# Fitting a minibinder to a SnoaL-like protein

The surface this binder covers, on a SnoaL-like domain-containing protein from Cutaneotrichosporon, is made of several strands, the end of a helix and the neighbouring loops. It mixes nonpolar and charged side chains and runs out along a proline-rich tail.

Target sequence: MSVPAHIQSFVDDFYAKSDARDKAAWVDCFTPDANLDLAGKVGKGSEGIGKVCDGVWEGLARRQHHVHGIYINPAVENDVVVLGSIDMDRKDGIEIRGVEWGGRMQLKDGKLADYKVWVLPPPAKSG

The starting design is a 64-residue minibinder with three helices: SEEEEEQEELERRWRNYFEFKKEILFGDDDDDEDLREFIEEFAREIRALGFSDELVDYVRDRLR

Folding the sequences together gives this model.
């Protein structure tokens, strides 16, 4: 199944807002009562999600997501898994590169009702 | 050598993973001792939701 255009556009826009660290725009991507779980950092609703955002973005000079794939749930409308990586530069000069993640998104009315992220270890070395 | 360069790169990727997991995303109050359970939770959840076996297997490969 190919990725519907509205899902592709939402995902691109969502991570662009996160990379720009535009808190108001990023929080607005969520429904008013949305649930966020960033690898155990939980927020509910616009206020709770904004607080998680404050904590996660603290101390960063730059962040950049790279989407590797978007996967559609054939059984549930607007249920999506995104796989990708992230680069980050900390304000103290530490550089973090190529950390892989997976996110599960449930969209409702063009906004994100549920978003849960897992951080993935590097693949095991073959051979 | 080529083997030394591959080993150094793998070590760098693991260091980046743990640095991100510990300091940026999980915080000091996270229990990160059970990486296997963390990844298995992801695999189980997406399987239960009905995502493809190929995606589930991709996630589970991280447990090797």
């Amino acid at each position: 199944m190919s990725v519907p255009a509205h899902i592709q556009s939402f995902v691109d826009d969502f991570y662009a807002k996160s990379d720009a660290r535009d808190k108001a725009a990023w929080v607005d991507c969520f429904t008013p009562d949305a649930n966020l779980d960033l690898a155990g950092k939980v927020g509910k609703g616009s206020e709770g999600i904004g607080k998680v955002c404050d904590g996660v973005w603290e101390g960063l000079a730059r962040r950049q997501h790279h989407v590797h794939g978007i996967y559609i749930n054939p059984a549930v409308e607007n249920d999506v898994v995104v796989l990708g990586s992230i680069d980050m530069d900390r304000k103290d000069g530490i550089e973090i590169r190529g950390v892989e993640w997976g996110g599960r998104m449930q969209l409702k009315d063009g906004k994100l009702a549920d978003y849960k992220v897992w951080v993935l270890p590097p693949p095991a070395k073959s051979g | 050598s080529e083997e030394e360069e591959e080993q150094e790169e793998l070590e760098r990727r693991w260091r980046n993973y743990f640095e991100f997991k510990k300091e940026i995303l999980f915080g000091d109050d996270d229990d990160d001792e059970d990486l296997r359970e963390f990844i298995e939770e992801f695999a189980r959840e997406i399987r239960a939701l009905g995502f493809s076996d190929e995606l589930v297997d991709y996630v589970r490969d991280r447990l090797r």

All structures and shifts in binding described here come from computation, not from experiment. In each trial, a script makes one or more changes to the best design so far, the incumbent.

## 1. Phe20→Glu

Phe20 lies in the binder's first helix. The starting design has no reliable placement on the target, so no partners can be assigned to it. Replacing it with glutamate is expected to hurt, and the starting design stays. The variant cannot be placed either, which leaves no contacts to explain the loss.

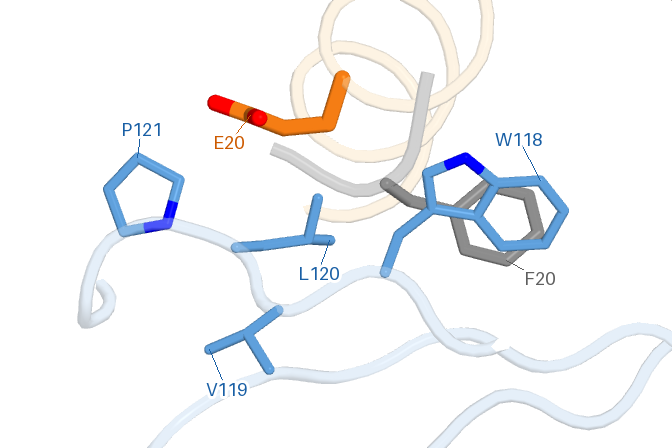
Phe20→Glu near target Trp118, Val119, Leu120 and Pro121, with the old binder laid onto the new pose, the old side chain gray, the new one orange and target residues blue. The close-ups each come from a single predicted structure, whose polar contacts are dashed; the text counts only contacts that most of the models share.

## 2. Phe20→Tyr

The same ring, still without known partners, gains a hydroxyl. The predicted effect is neutral, and the change is not kept. Tyr20 does, however, settle against target Met88, Val99 and Val119, which suggests that this nonpolar patch can accommodate an aromatic ring.

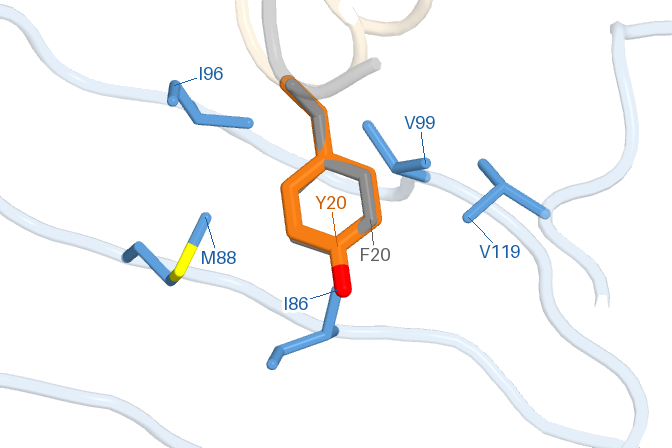
Phe20→Tyr with target Ile86, Met88, Ile96, Val99 and Val119.

## 3. Glu45→Gln

Glu45, in the binder's second helix and without assigned contacts, trades its acid for an amide. This is predicted to be tolerated but brings no gain, so the incumbent stands. Removing this charge leaves the binder's placement uncertain.

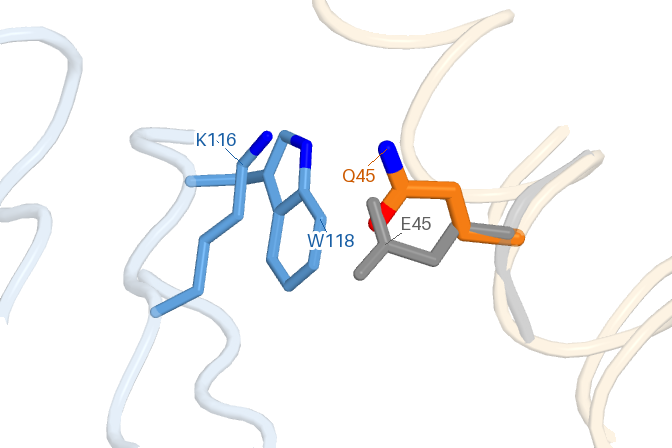
Glu45→Gln with target Lys116 and Trp118.

## 4. Glu41→Asp + Phe42→Asp

Two neighbours in the binder's second helix, neither with a defined partner, become aspartate. The predicted effect is negative, and both are dropped. No dependable pose emerges to show why, though aspartate is a poor helix former and losing a large nonpolar ring may weaken the binder's fold.

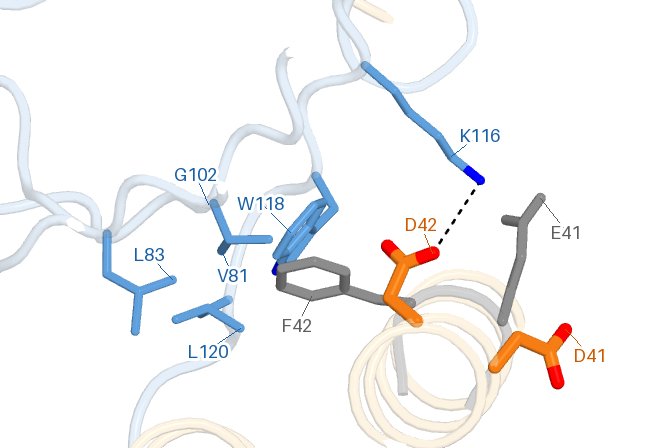
Glu41→Asp + Phe42→Asp with target Val81, Leu83, Trp118 and Leu120.

## 5. Leu49→Gln

Leu49, late in the binder's second helix and also without assigned contacts, gives way to a polar amide. The modelled interface improves greatly, and this design becomes the incumbent.

Gln49 rests against target Ala124 and hydrogen-bonds to the backbone of target Lys125. A leucine side chain cannot make that bond, which may help fix the binder against the tail. There is now a defined pose, with the first helix lying across the target's strands.

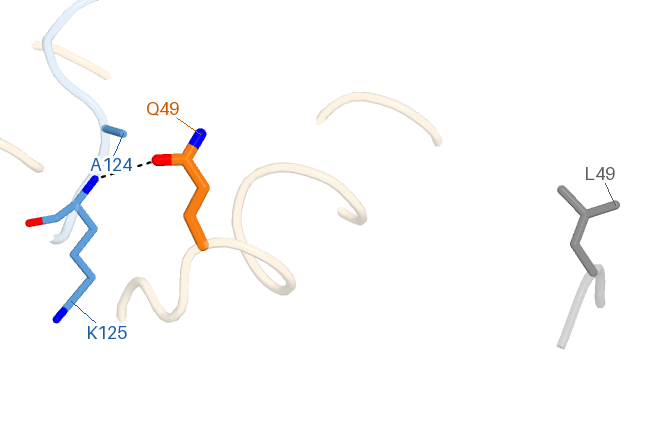
Leu49→Gln with target Ala124 and Lys125, the old binder laid onto the new pose.

## 6. Phe20→Tyr + Glu23→Leu

In the incumbent's first helix, Phe20 sits on target Ile86, Met88, Val99 and Val119, while Glu23 lies against target Leu60 and Met88. Changing both is predicted to be severely damaging, and neither change is kept.

Tyr20 retains the ring's partners, but Leu23 holds only target Met88 and the binder shifts. Its Trp14 gains target Pro121, while its Glu19 loses target Ile94. The shift may be the cost, but this trial cannot pin it on either change.

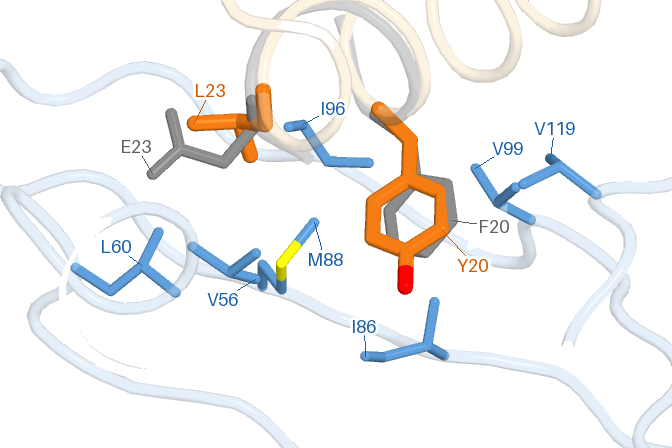
Phe20→Tyr + Glu23→Leu with target Leu60, Ile86, Met88, Val99 and Val119.

## 7. Tyr17→Phe + Lys21→Arg

The binder's Tyr17 lies along target Val119, Leu120, Pro121 and Pro122. Its Lys21, a helical turn away, has no lasting target contact. Though conservative, the pair is expected to hurt badly and is discarded.

Phe17 touches the same stretch, Arg21 finds no partner, and binder Glu23 slips off target Met88. Such small differences do not readily explain so large a loss.

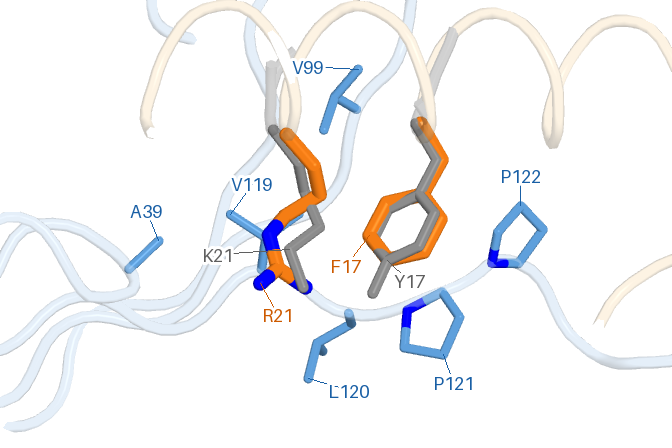
Tyr17→Phe + Lys21→Arg with target Ala39, Val99 and Val119 through Pro122.

## 8. Leu10→Val + Tyr17→Trp + Glu23→Met

Along the binder's first helix, Leu10 meets target Pro123 and Lys125, Tyr17 covers target Val119 through Pro122, and Glu23 touches target Leu60 and Met88. With all three replaced, the modelled interface deteriorates sharply, so the incumbent remains.

Trp17 and Met23 keep their predecessors' partners, but the shorter Val10 loses its hold on the tail. Binder Arg13 gives up a salt bridge to target Glu100, and binder Asn16 leaves target Arg97. These losses may outweigh a new hydrogen bond from the binder's Gly50 backbone to target Lys125.

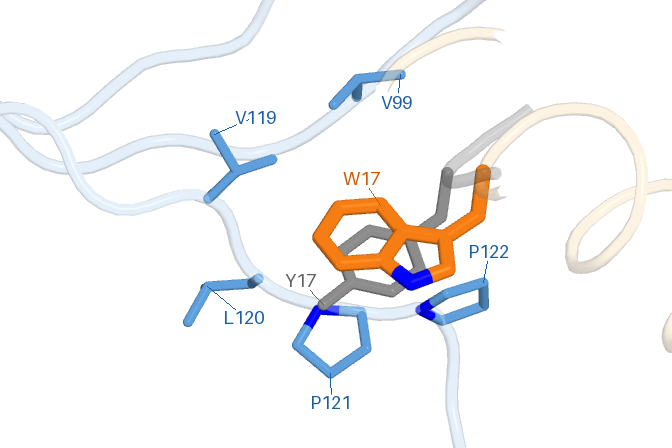
Tyr17→Trp with target Val99 and Val119 through Pro122.

## 9. Glu23→Leu

Binder Glu23, next to target Leu60 and Met88, now changes alone. The modelled interface is about as good as before, and glutamate stays.

Leu23 keeps target Met88 and exchanges Leu60 for Val56, plausibly an even trade. Leucine alone therefore does not account for trial 6, where the trouble seems to involve Tyr20 in that setting.

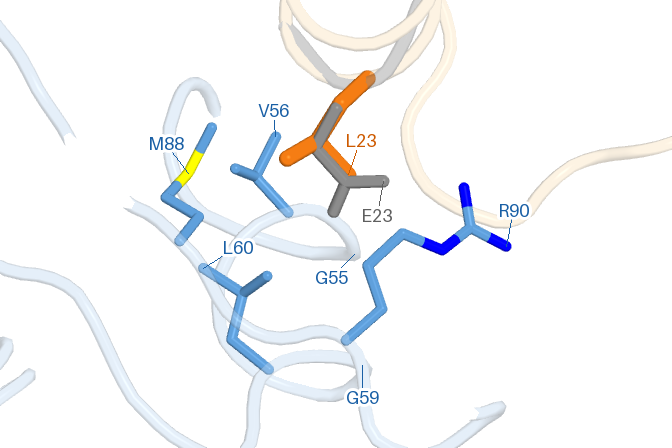
Glu23→Leu with target Val56, Leu60, Met88 and Arg90.

## 10. Gln7→Ser + Lys22→Gly

In the binder's first helix, Gln7 touches target Lys125, and Lys22 sits close to the like charge of target Arg90. The predicted effect is strongly negative, and the pair is rejected.

The binder no longer has a settled position. Glycine removes a possible repulsion but may loosen the helix, and serine may be too short to reach the tail.

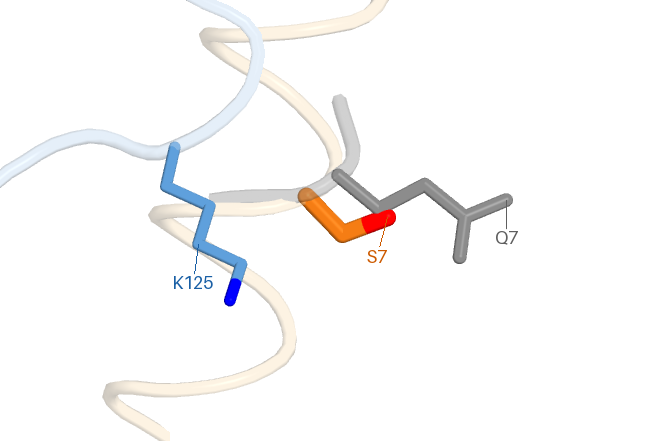
Gln7→Ser with target Lys125.

## 11. Glu23→Pro + Leu25→Phe + Gln49→Glu

Binder Glu23 contacts target Leu60 and Met88, the backbone of binder Leu25 hydrogen-bonds to target Lys41, and binder Gln49 holds target Ala124 and Lys125. This combination is expected to hurt a great deal and goes no further.

The pose becomes uncertain. Proline is a natural suspect because it interrupts a helix's hydrogen bonds, though its effect is not isolated here.

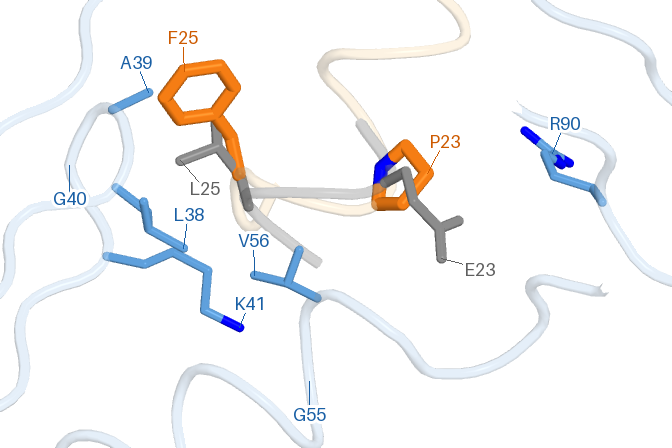
Glu23→Pro + Leu25→Phe with target Leu38, Gly40, Lys41, Val56 and Arg90.

## 12. Tyr17→Leu + Leu25→Arg + Gln49→Phe

These binder positions meet, respectively, the target's Val119 through Pro122, its Lys41, and its Ala124 and Lys125. The changes are predicted to be highly damaging, leaving the incumbent in place.

The variant cannot be positioned with any certainty. Losing both the ring at binder position 17 and the amide at 49 may release the tail, while Arg25 could bring a like charge toward target Lys41.

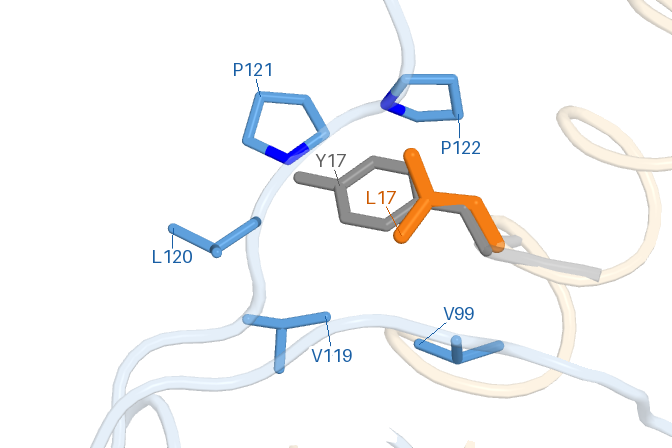
Tyr17→Leu with target Val99 and Val119 through Pro122, the variant laid onto the earlier design's pose.

## 13. Phe20→Tyr + Asp57→Asn + Arg62→Tyr

Binder Phe20 occupies the patch of target Ile86, Met88, Val99 and Val119. Asp57 and Arg62, in the binder's third helix, have no consistent target partners. Together the changes are predicted to be advantageous, and all three enter the incumbent.

Tyr20 covers the same patch, Asn57 stays out of contact, and Tyr62 hydrogen-bonds to target Arg90, although binder Glu23 loses target Met88. Offering that arginine a neutral partner in place of another positive charge may explain the gain, but no variant tests this alone.

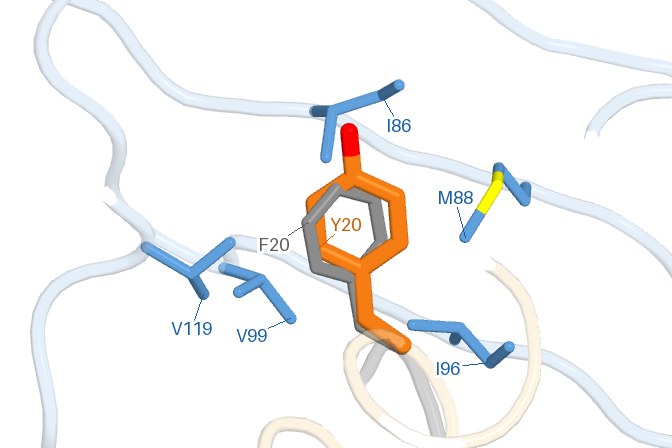
Phe20→Tyr with target Ile86, Met88, Ile96, Val99 and Val119.

## 14. Glu40→Arg

This change reverses a charge in the binder's second helix, where Glu40 makes no sustained target contact. Predicted binding is essentially unchanged, and the incumbent carries on. Arg40 has no partner either, which is probably why the sign of the charge matters little.

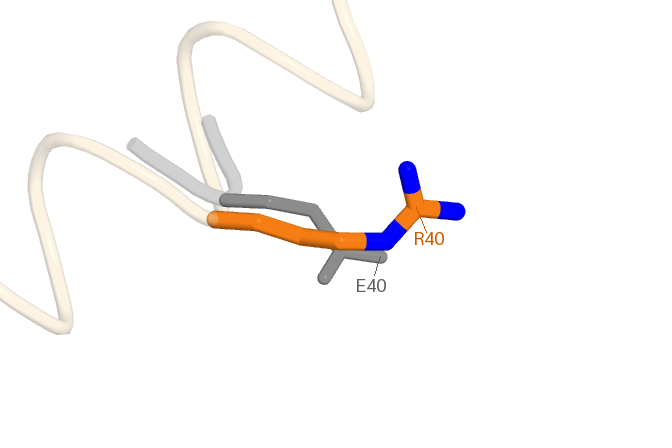
Glu40→Arg, with no target residue near enough to be drawn.

## 15. Gln7→Arg + Gln49→Glu

Binder Gln7 now only grazes target Lys125, while binder Gln49 bonds to that lysine's backbone and leans on target Ala124. The modelled interface deteriorates, so both glutamines stay.

Arg7 finds no stable contact, and Glu49 merely brushes its old partners, though binder Trp14 picks up target Pro121. Unlike glutamine, charged glutamate cannot donate a side-chain hydrogen bond, and arginine may be repelled by target Lys125. Either could contribute.

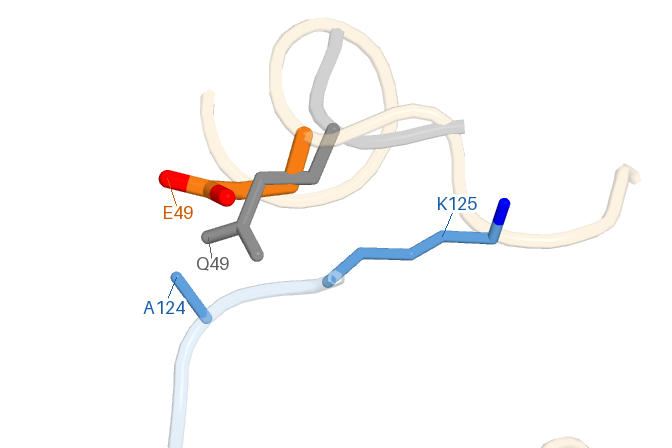
Gln49→Glu with target Ala124 and Lys125.

## 16. Trp14→Tyr + Phe51→Asp

Trp14, in the binder's first helix, lies against target Pro122 and Pro123 and hydrogen-bonds to the latter's backbone. Phe51, in a binder loop, touches target Lys125. Replacing them has a large negative predicted effect, and the variant is set aside.

No clear pose survives. Aromatic faces suit proline rings and the hydrocarbon part of lysine, so shrinking one and removing the other probably weakens the modelled grip on the tail.

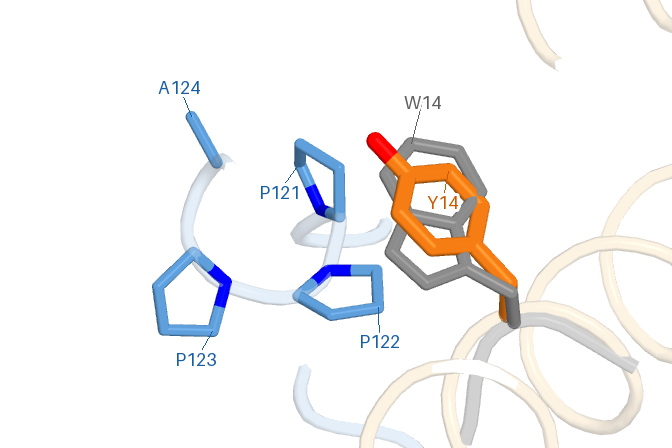
Trp14→Tyr with target Pro121, Pro122, Pro123 and Ala124.

## 17. Arg13→Tyr + Asp28→Asn

Binder Arg13, in the first helix, contacts target Pro122, and Asp28, in the following loop, contacts target Glu58. The pair is expected to hurt and is not adopted.

Tyr13 reaches target Pro122 and Pro123, Asn28 only skims target Gly55 and Glu58, and binder Arg15 gains a hydrogen bond to the backbone of target Glu95. The contacts offer no clear explanation, though the lost charges may matter.

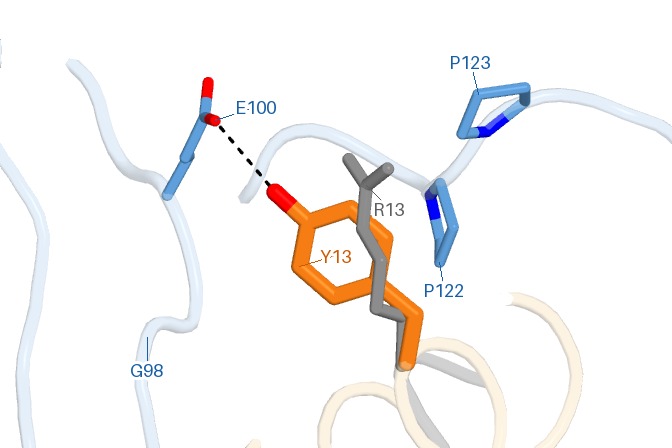
Arg13→Tyr with target Gly98, Glu100, Pro122 and Pro123.

## 18. Gln7→Glu + Glu23→Gln

Both binder residues make only glancing contact, Gln7 with target Lys125 and Glu23 with target Gly55, Val56, Glu58 and Leu60. Swapping amide and acid is expected to help, and the result becomes the incumbent.

Glu7 forms a salt bridge with target Lys125. Gln23 hydrogen-bonds to the backbone of target Val56 and Glu58 and nestles against target Leu60 and Met88. Binder Arg15 also bonds to the backbone of target Glu95. The negative charge seems better placed beside a lysine than near a glutamate, but the two contributions cannot be separated.

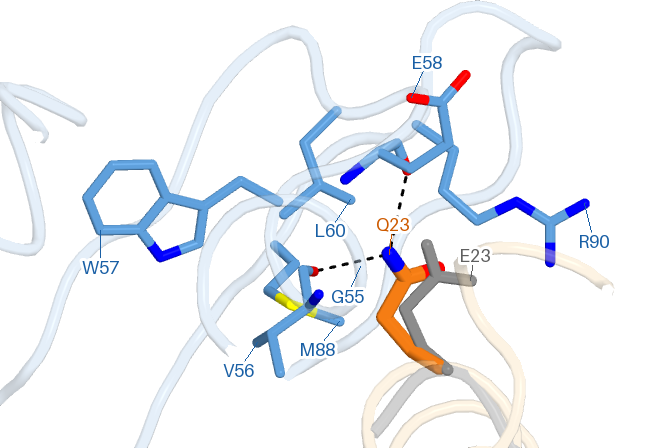
Glu23→Gln with target Gly55, Val56, Glu58, Leu60 and Met88.

## 19. Trp14→Arg + Gln23→Leu + Phe51→Tyr

On the binder, Trp14 holds target Pro122 and Pro123, Gln23 bonds to the backbone of target Val56 and Glu58, and Phe51 meets target Lys125. The three changes are predicted to be very damaging, and none is retained.

The binder loses its defined placement. Leucine cannot reproduce the amide's bonds, but it is tolerated in trial 9, so suspicion falls more on binder positions 14 and 51, also changed together in trial 16.

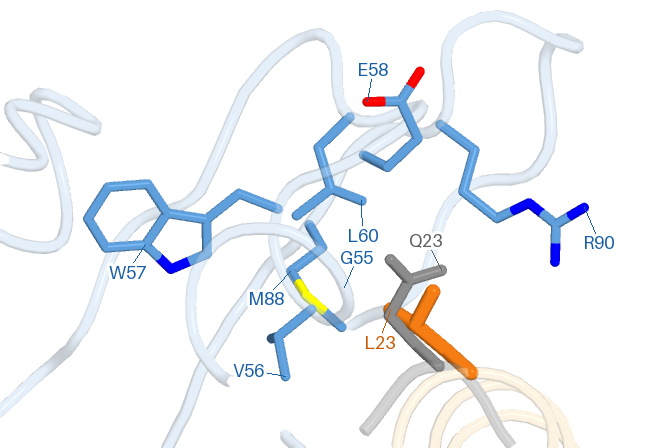
Gln23→Leu with target Val56, Glu58, Leu60 and Met88.

## What this target wants from a binder

The best design is the one from trial 18, carrying Gln7→Glu + Phe20→Tyr + Glu23→Gln + Leu49→Gln + Asp57→Asn + Arg62→Tyr. Its interface is confidently modelled, and its predicted binding is far better than that of the starting design.

Final sequence: SEEEEEEEELERRWRNYFEYKKQILFGDDDDDEDLREFIEEFAREIRAQGFSDELVNYVRDYLR

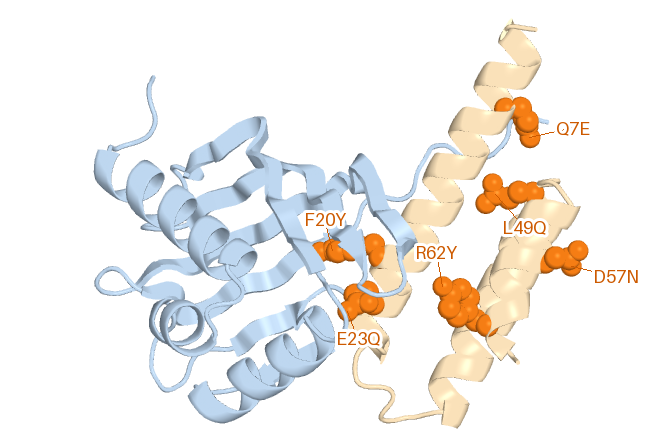
The whole final complex, with the target pale blue, the binder pale orange and side chains that differ from the start as orange spheres.

The predictions favor a helix that lays nonpolar side chains across the target's strands and tail. Binder position 20 suits an aromatic ring over target Ile86, Met88, Val99 and Val119, with binder Ile24 nearby on target Leu38 and Val56. The binder's Tyr17, Trp14, Leu10 and Phe51 follow the target from Val119 to Lys125. Every variant altering those four fares much worse in the models, although none is changed alone.

Around this core, the predictions favor amides that reach the target's backbone. Binder Gln49 is the clearest case, as the only gain traced to a single change, and binder Gln23 and Asn16 make similar bonds. At the rim, the best model pairs complementary groups: binder Glu7 with target Lys125, binder Arg13 with target Glu100, binder Glu19 and Tyr62 with target Arg90, and binder Asp28 and Asp30 with target Lys41.

The predictions argue against glutamate at binder position 20. Less directly, because the changes come in groups, they also disfavor an acid at 49, a positive charge at 7, glycine or proline within the first helix, and the loss of the large aromatic side chains that lie along the target's prolines.